Q: The target is the bacterial sugar epimerase YhfK: MENILVAGANGTTGKQIVALLHKSENFNPIAMVRKEEQQTFFKNQNIETVLGDLTNNVDAAFSSTIDRVIFAAGSGGKDVICVDQEGAKKMIDDSKKANVKKFVMLSSMGADKPEEATQLVEYLKAKHNADEYLKNSGLNYSIVRPGTLTNDSQLEMIELQQKLNKHGEISRADVAQTLVQSLEDKTAPNATFEIIKGATSIQKALNKIS

The starting minibinder is: MTKKEGEEILYEIIMRMSLQEELTENQKEFRSLIKELIANIKDDKKSEELIKKLLKLLDGQPEDVKKLFEFYVKNR

The predicted pose of the binder on its target:
Amino acid sequence: MENILVAGANGTTGKQIVALLHKSENFNPIAMVRKEEQQTFFKNQNIETVLGDLTNNVDAAFSSTIDRVIFAAGSGGKDVICVDQEGAKKMIDDSKKANVKKFVMLSSMGADKPEEATQLVEYLKAKHNADEYLKNSGLNYSIVRPGTLTNDSQLEMIELQQKLNKHGEISRADVAQTLVQSLEDKTAPNATFEIIKGATSIQKALNKIS
Amino acid sequence: MTKKEGEEILYEIIMRMSLQEELTENQKEFRSLIKELIANIKDDKKSEELIKKLLKLLDGQPEDVKKLFEFYVKNR
Repeated sequence: MENILVAGANGTTGKQIVALLHKSENFNPIAMVRKEEQQTFFKNQNIETVLGDLTNNVDAAFSSTIDRVIFAAGSGGKDVICVDQEGAKKMIDDSKKANVKKFVMLSSMGADKPEEATQLVEYLKAKHNADEYLKNSGLNYSIVRPGTLTNDSQLEMIELQQKLNKHGEISRADVAQTLVQSLEDKTAPNATFEIIKGATSIQKALNKIS
Repeated sequence: MTKKEGEEILYEIIMRMSLQEELTENQKEFRSLIKELIANIKDDKKSEELIKKLLKLLDGQPEDVKKLFEFYVKNR
């Protein structure tokens, strides 16, 4: 059983990622949370936790053996430099030192050309910079760029391309499912891709870019 | 500004709002009306009705969403 460190575990997407991993036969989730009181939610479900603050120091999260990382943290647009950009870079650096087998990044549609946005430029630049740092790290990776997030129920059906060239929505539940299914070494290896709600099963869509 | 440019601003508002983990009831209604405005952007009468409703909800929005919608309204 492999240990999967989940950054952003206390967020809506992060909690769903951890729940999917906890039910799996092959993955043991380690929920990284910023504050001690956030640990209770996971510990009450017998889910391992670690303290780590993306705005500060995350080294302690790697004190146990970490096989793979999912980075699903975000600041809600409020602190994109410290959390979305520099927090990701810290996790990538520590993942390299710990010989992490794969790093799966939650990014965003538009992060490829952030200057084309009107108002989201700083958010998309932070995601862009984190994505490029990961691509240049030497880690095995998958970078998932969802469209507009919703809290709708899971469909397990997406549209996936390197570039979609259209607007679309996707539930946090289906984003979580896509991130977890991207953990395997052979799935979407060193791929950057966009997802929205669609008509192809997540597994089938990922296999086409694997 | 063109209808297409205005539509893109409205999509950015929705994407910006989607970054929040939780929305207030006022914010959920605002988002729903923005989606309805996008769907009716070519119907001038319906669009103006929707803009009036959106303006009544504007004080409940984050400052950046408020400024972006005000920009849209001013330049539409």

A: All structures and binding outcomes here come from computed models, not measurements.

Q: The first design changes binder glutamate 8 to tyrosine, glutamate 21 to methionine and leucine 68 to lysine. What happens?

A: Originally, Glu8 hydrogen-bonds to target His167, Glu21 hydrogen-bonds to target Thr12 and touches Gly11, and Leu68 rests against target Gln119. The design is predicted to bind far worse. It has no reliable placement, and no single substitution can be blamed.

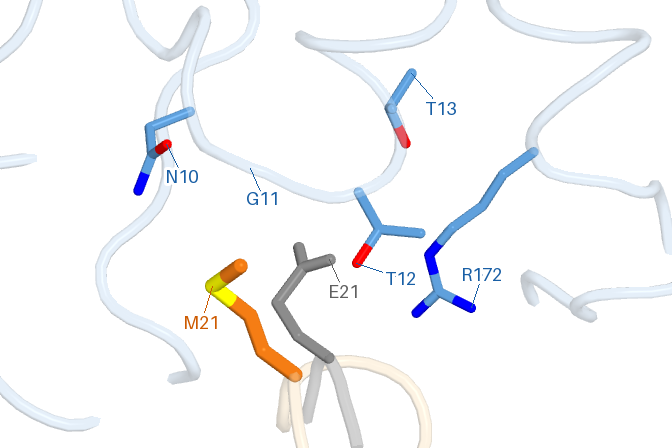
Glutamate 21 to methionine near target Gly11 and Thr12, with the old side chain gray, the new one orange and target residues blue. Dashes in these pictures mark polar contacts in a single prediction; only those that persist from model to model count as bonds in the text.

Q: What about tyrosine 11 to histidine, isoleucine 14 to glutamine and glutamate 21 to histidine?

A: Tyr11 lies against target His167, Ile14 grazes target Thr148, and Glu21 bonds to target Thr12. This ranks far lower than the start. Its position on the target is uncertain; losing the glutamate's hydrogen bonds may contribute.

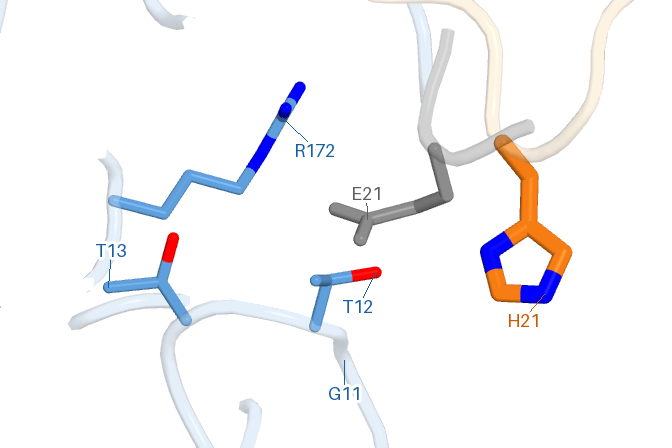
Glutamate 21 to histidine near target Gly11, Thr12 and Arg172.

Q: And isoleucine 9 to valine with arginine 16 to phenylalanine?

A: Ile9 has no consistent contact, while Arg16 leans on target Leu120. The pair is predicted to bind better and becomes the baseline for further substitutions. Val9 brushes target Thr118, and Phe16 keeps the Leu120 contact. Binder Glu12, Met15 and Leu68 gain contacts with target Gln119, Gly147 and Thr118, respectively. A nonpolar ring plausibly suits leucine better than a charged group does, though neither substitution is tested alone.

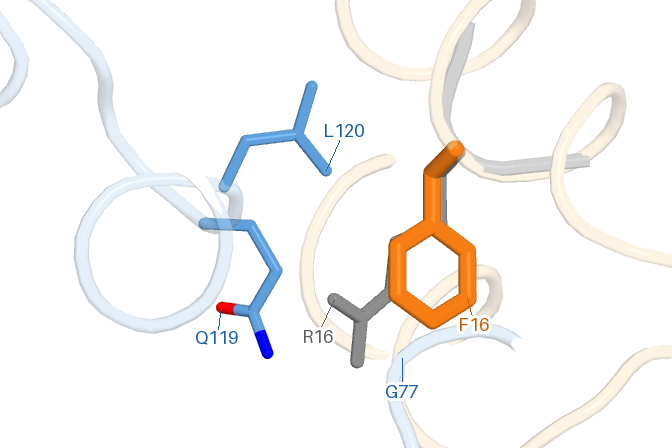
Arginine 16 to phenylalanine near target Gln119 and Leu120.

Q: What does proline 62 to serine do?

A: Pro62 sits in a binder loop without steady target contact. Serine is predicted to be beneficial and is carried forward. It makes no lasting contact either, and binder Gln20 loses a hydrogen bond to the target's Gly76 backbone, so the contacts leave the gain unexplained.

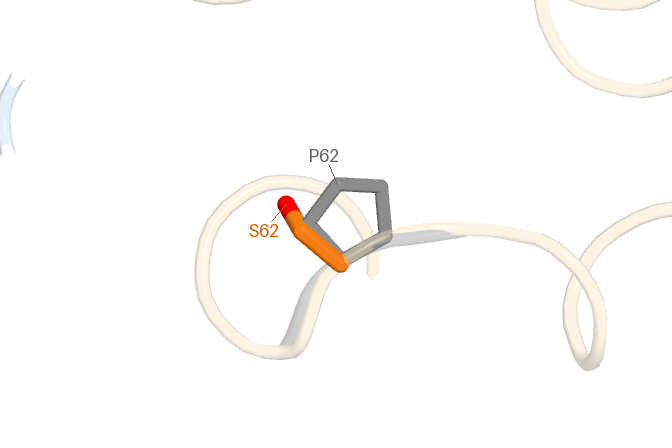
Proline 62 to serine, with no target residue close enough to draw.

Q: How about tyrosine 11 to leucine?

A: Tyr11, on the first helix, meets target His167. The design is predicted to bind more weakly than the baseline. Leucine still reaches His167, but binder Met15 loses target Gly147. A flat aromatic ring may be the better partner for histidine.

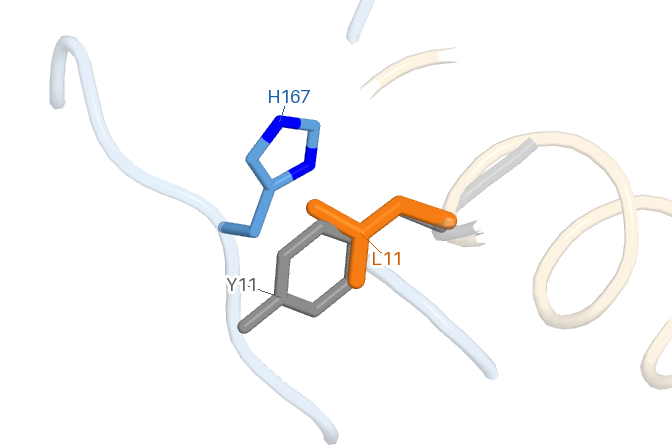
Tyrosine 11 to leucine beside target His167.

Q: And glutamate 12 to lysine with phenylalanine 16 to leucine?

A: Glu12 nestles against the target loop from Ala117 to Leu120, hydrogen-bonding to the backbone of Thr118, Gln119 and Leu120. Phe16 also touches Leu120. This design ranks far lower. Both new residues contact Leu120, but those hydrogen bonds vanish, along with some contacts elsewhere. Lysine cannot accept bonds from backbone NH groups, a likely part of the cost.

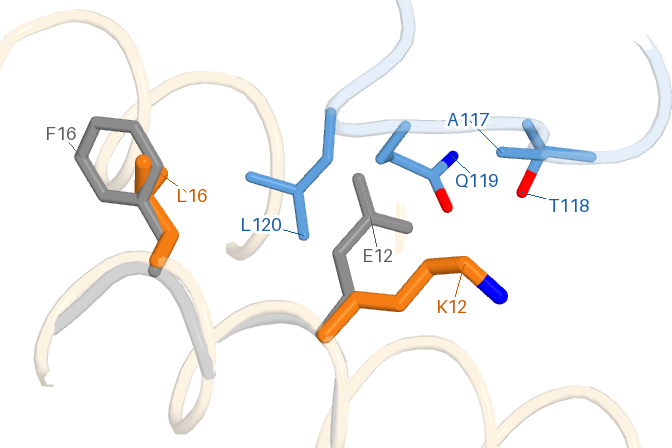
Glutamate 12 to lysine and phenylalanine 16 to leucine near target Ala117 through Leu120.

Q: What comes of isoleucine 41 to tyrosine?

A: Ile41, in a binder loop, has no regular partner on the target. The substitution is predicted to be neutral and is not kept. Tyrosine finds no partner either, which probably explains the result.

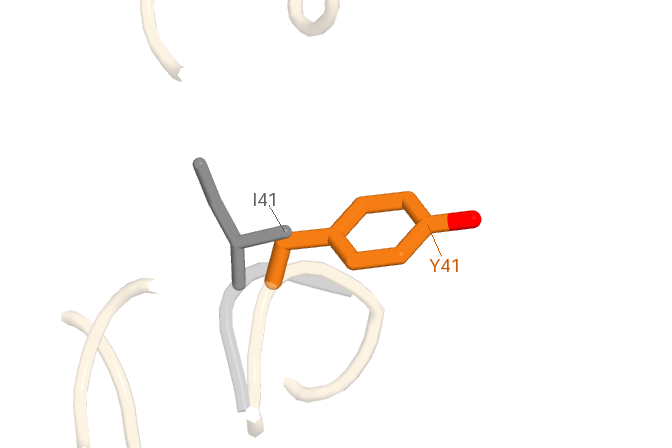
Isoleucine 41 to tyrosine, with no target residue near enough to show.

Q: And leucine 68 to proline?

A: Leu68, on the fourth helix, touches target Thr118 and Gln119. Proline ranks higher and joins the baseline. It retains only Gln119, and binder Gln20 regains its bond to target Gly76, while other contacts with target Thr118, Leu149 and Asn151 disappear. Proline usually strains helices, and these mixed changes offer no clear explanation.

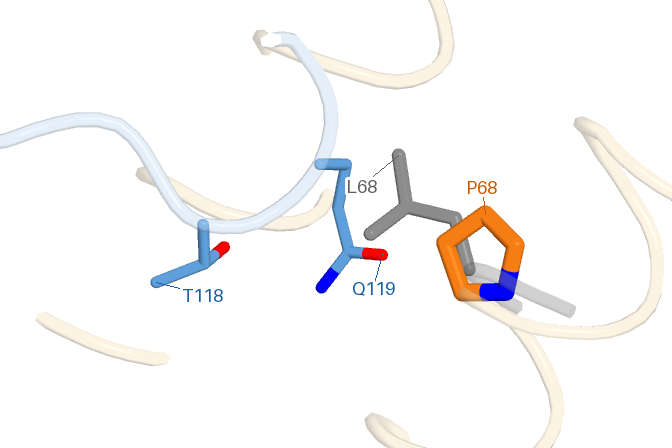
Leucine 68 to proline near target Thr118 and Gln119.

Q: How does glutamate 12 to serine with serine 18 to lysine fare?

A: Glu12 holds the target backbone around Gln119, and Ser18 bonds through its own backbone to target Arg172. Predicted binding is far worse, with no dependable bound arrangement. Serine may be too short to reach the loop, or lysine too bulky and positive near Arg172.

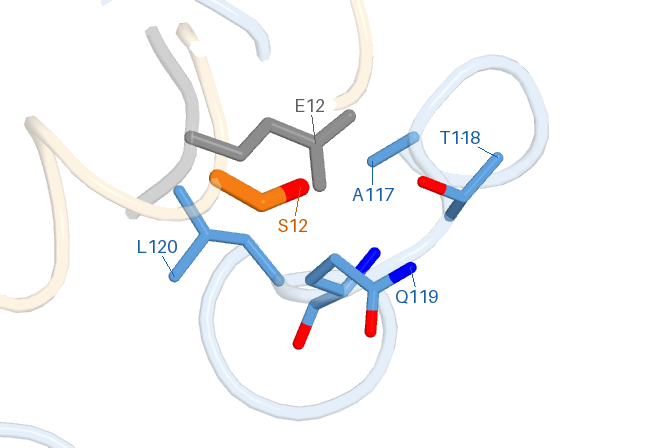
Glutamate 12 to serine, overlaid on the earlier design's pose, near target Ala117 through Leu120.

Q: What about methionine 15 to glutamine with lysine 35 to histidine?

A: Met15 contacts target Leu120 and Gly147, while Lys35, on the second helix, forms a salt bridge with target Glu169. Together the substitutions are predicted to be deleterious. Gln15 keeps Leu120 and hydrogen-bonds to target Ser108, but His35 scarcely reaches Glu169. The new bond apparently cannot offset the lost packing and charge pairing.

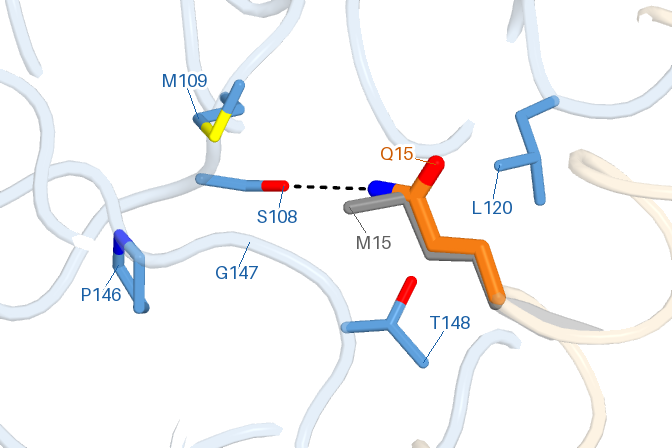
Methionine 15 to glutamine near target Ser108, Leu120 and Gly147.

Q: And tyrosine 11 to lysine with glutamate 12 to tryptophan?

A: Tyr11 rests on target His167, and Glu12 bonds to the target loop around Gln119. The design ranks far lower. Lys11 still meets His167, and Trp12 spreads across target Ala117, Leu120, Leu124 and His167 without the backbone bonds. Bulk seems a poor replacement for them, although losing tyrosine may also matter.

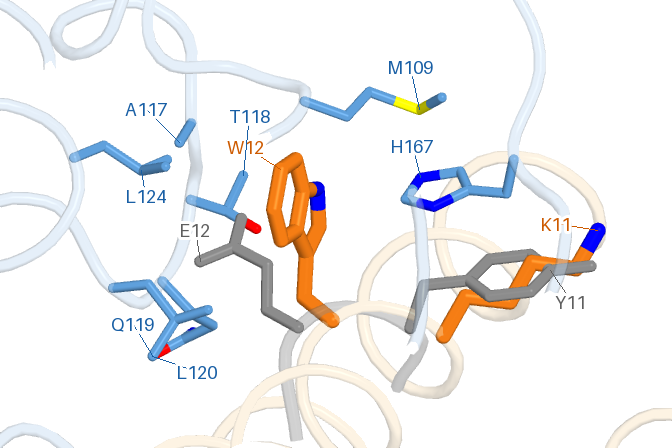
Glutamate 12 to tryptophan and tyrosine 11 to lysine near target Ala117, Leu120, Leu124 and His167.

Q: What follows from glutamate 8 to leucine with leucine 19 to histidine?

A: Glu8 touches and hydrogen-bonds to target His167; Leu19 fits against target Gly76 and Tyr123. This is predicted to bind much more weakly. Leu8 only skims His167. His19 contacts target Ser108 and Leu149 and bonds to Tyr123 and the Gly147 backbone, but binder Met15 loses target Leu120 and binder Lys35 loses its salt bridge. Accommodating the polar ring may unsettle the surrounding interface.

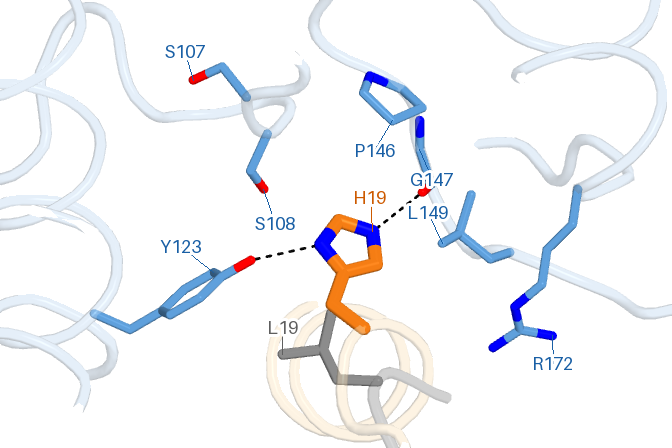
Leucine 19 to histidine near target Ser108, Tyr123, Gly147 and Leu149.

Q: And glutamate 8, phenylalanine 16 and leucine 19 each to aspartate?

A: On the target, the first meets His167, the second Leu120, and the third Gly76 and Tyr123. The combination is predicted to be strongly deleterious. The binder cannot be placed reliably, perhaps because burying charges where nonpolar side chains sat is costly.

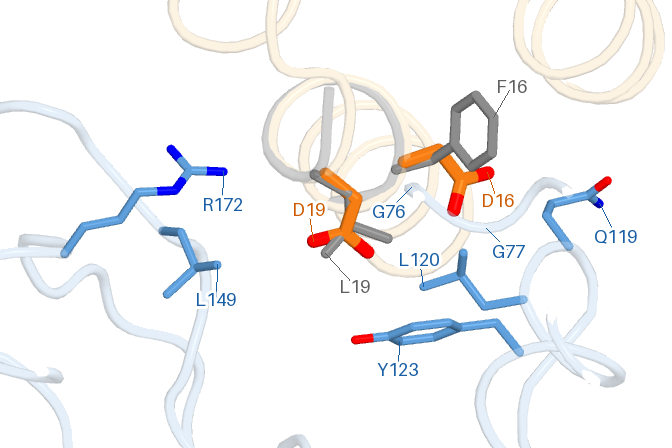
Leucine 19 and phenylalanine 16 to aspartate, overlaid on the earlier design's pose, near target Gly76, Leu120 and Tyr123.

Q: How about methionine 15 to phenylalanine, asparagine 26 to leucine and proline 68 to methionine?

A: Met15 touches target Leu120 and Gly147, Asn26 has no stable contact, and Pro68 touches target Gln119. The design is predicted to bind more tightly and becomes the baseline. Phe15 keeps methionine's partners and adds target Tyr123 and Thr148, Leu26 stays unengaged, and Met68 retains Gln119. The backbones of binder Leu19 and Glu21 gain bonds to target Arg172 and Asn151, respectively. The ring may fill its space more fully, but its contribution is not isolated.

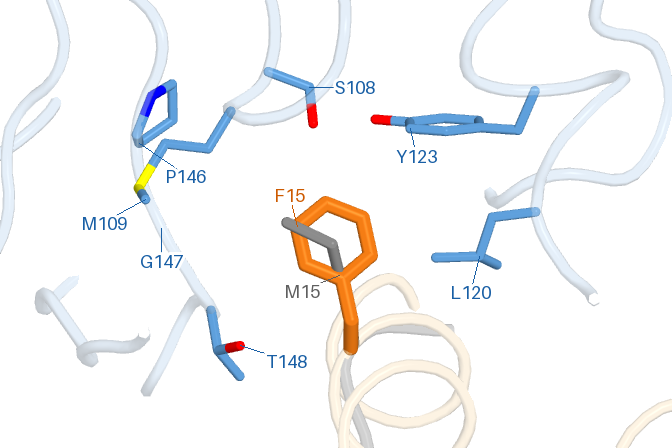
Methionine 15 to phenylalanine near target Leu120, Tyr123, Gly147 and Thr148.

Q: What does glutamate 21 to aspartate do?

A: From its loop, Glu21 touches target Gly11 and Thr12, bonds to Thr12's side chain and backbone, and bonds through its own backbone to target Asn151. The design ranks about the same, so glutamate stays. Asp21 loses Gly11 and the Thr12 backbone bond but forms a salt bridge with target Arg172, plausibly an even trade.

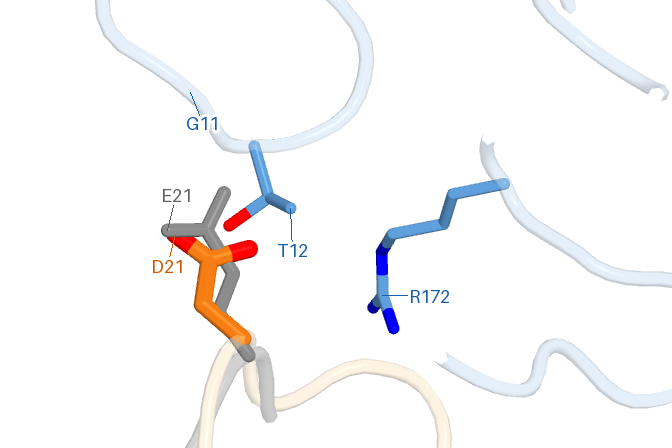
Glutamate 21 to aspartate near target Gly11, Thr12 and Arg172.

Q: And glutamate 12 to methionine?

A: Glu12 touches target Ala117, Gln119 and Leu120 while bonding to that loop's backbone. Methionine is predicted to bind worse. It still lies against Gln119 and Leu120 but makes no hydrogen bonds, suggesting that the carboxylate itself matters here.

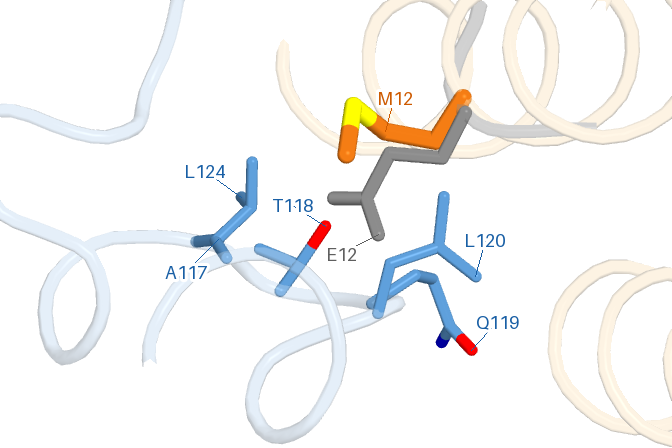
Glutamate 12 to methionine near target Thr118, Gln119 and Leu120.

Q: What about serine 18 to aspartate with glutamate 21 to alanine?

A: Ser18's backbone bonds to target Arg172, and Glu21 engages target Gly11, Thr12 and Asn151. This ranks far lower, and its placement is uncertain. Alanine cannot make glutamate's side-chain bonds, and aspartate may fit poorly at 18; either could contribute.

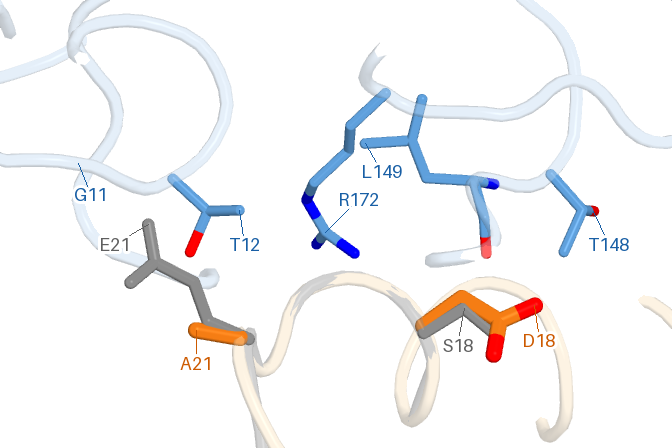
Glutamate 21 to alanine and serine 18 to aspartate, overlaid on the earlier design's pose, near target Thr12, Leu149 and Arg172.

Q: Which design ranks highest overall?

A: The binder carrying Val9, Phe15, Phe16, Leu26, Ser62 and Met68. It is predicted to bind far better than the start, with a confidently modelled interface: MTKKEGEEVLYEIIFFMSLQEELTELQKEFRSLIKELIANIKDDKKSEELIKKLLKLLDGQSEDVKKMFEFYVKNR

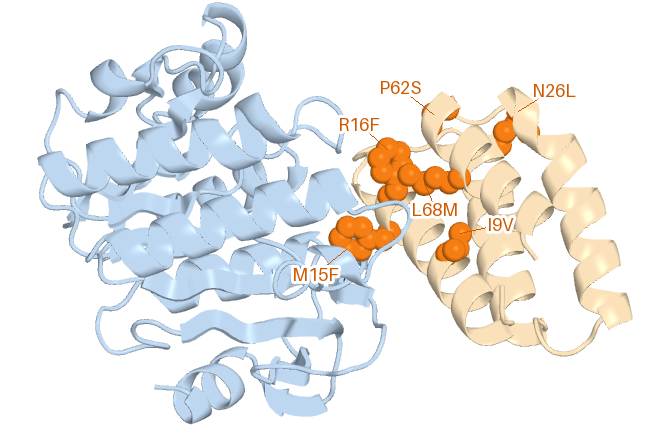
The final complex, with the target pale blue, the binder pale orange and side chains that differ from the start as orange spheres.

Q: What does this target want from a binder?

A: The predictions favor a first helix with nonpolar side chains flanked by acidic anchors. Binder Phe15, Phe16 and Leu19 cover the target surface around Leu120 and Tyr123, although both phenylalanines arrive alongside other substitutions. Binder Glu12 holds the target backbone from Thr118 to Leu120, while glutamate or aspartate at 21 engages target Thr12.

Around these, the favored binder offers Glu8 and aromatic Tyr11 to target His167, keeps a small Ser18 near target Arg172, and pairs Lys35 and Asp64 with target Glu169 and Lys78. Its Met68 and Phe71 rest on target Gln119.

The predictions disfavor replacing binder Glu12 or Tyr11. From combined substitutions only, they also argue against removing the acid at 21, adding charge at 18, or placing polar side chains at 15 and 19, even when these form new hydrogen bonds.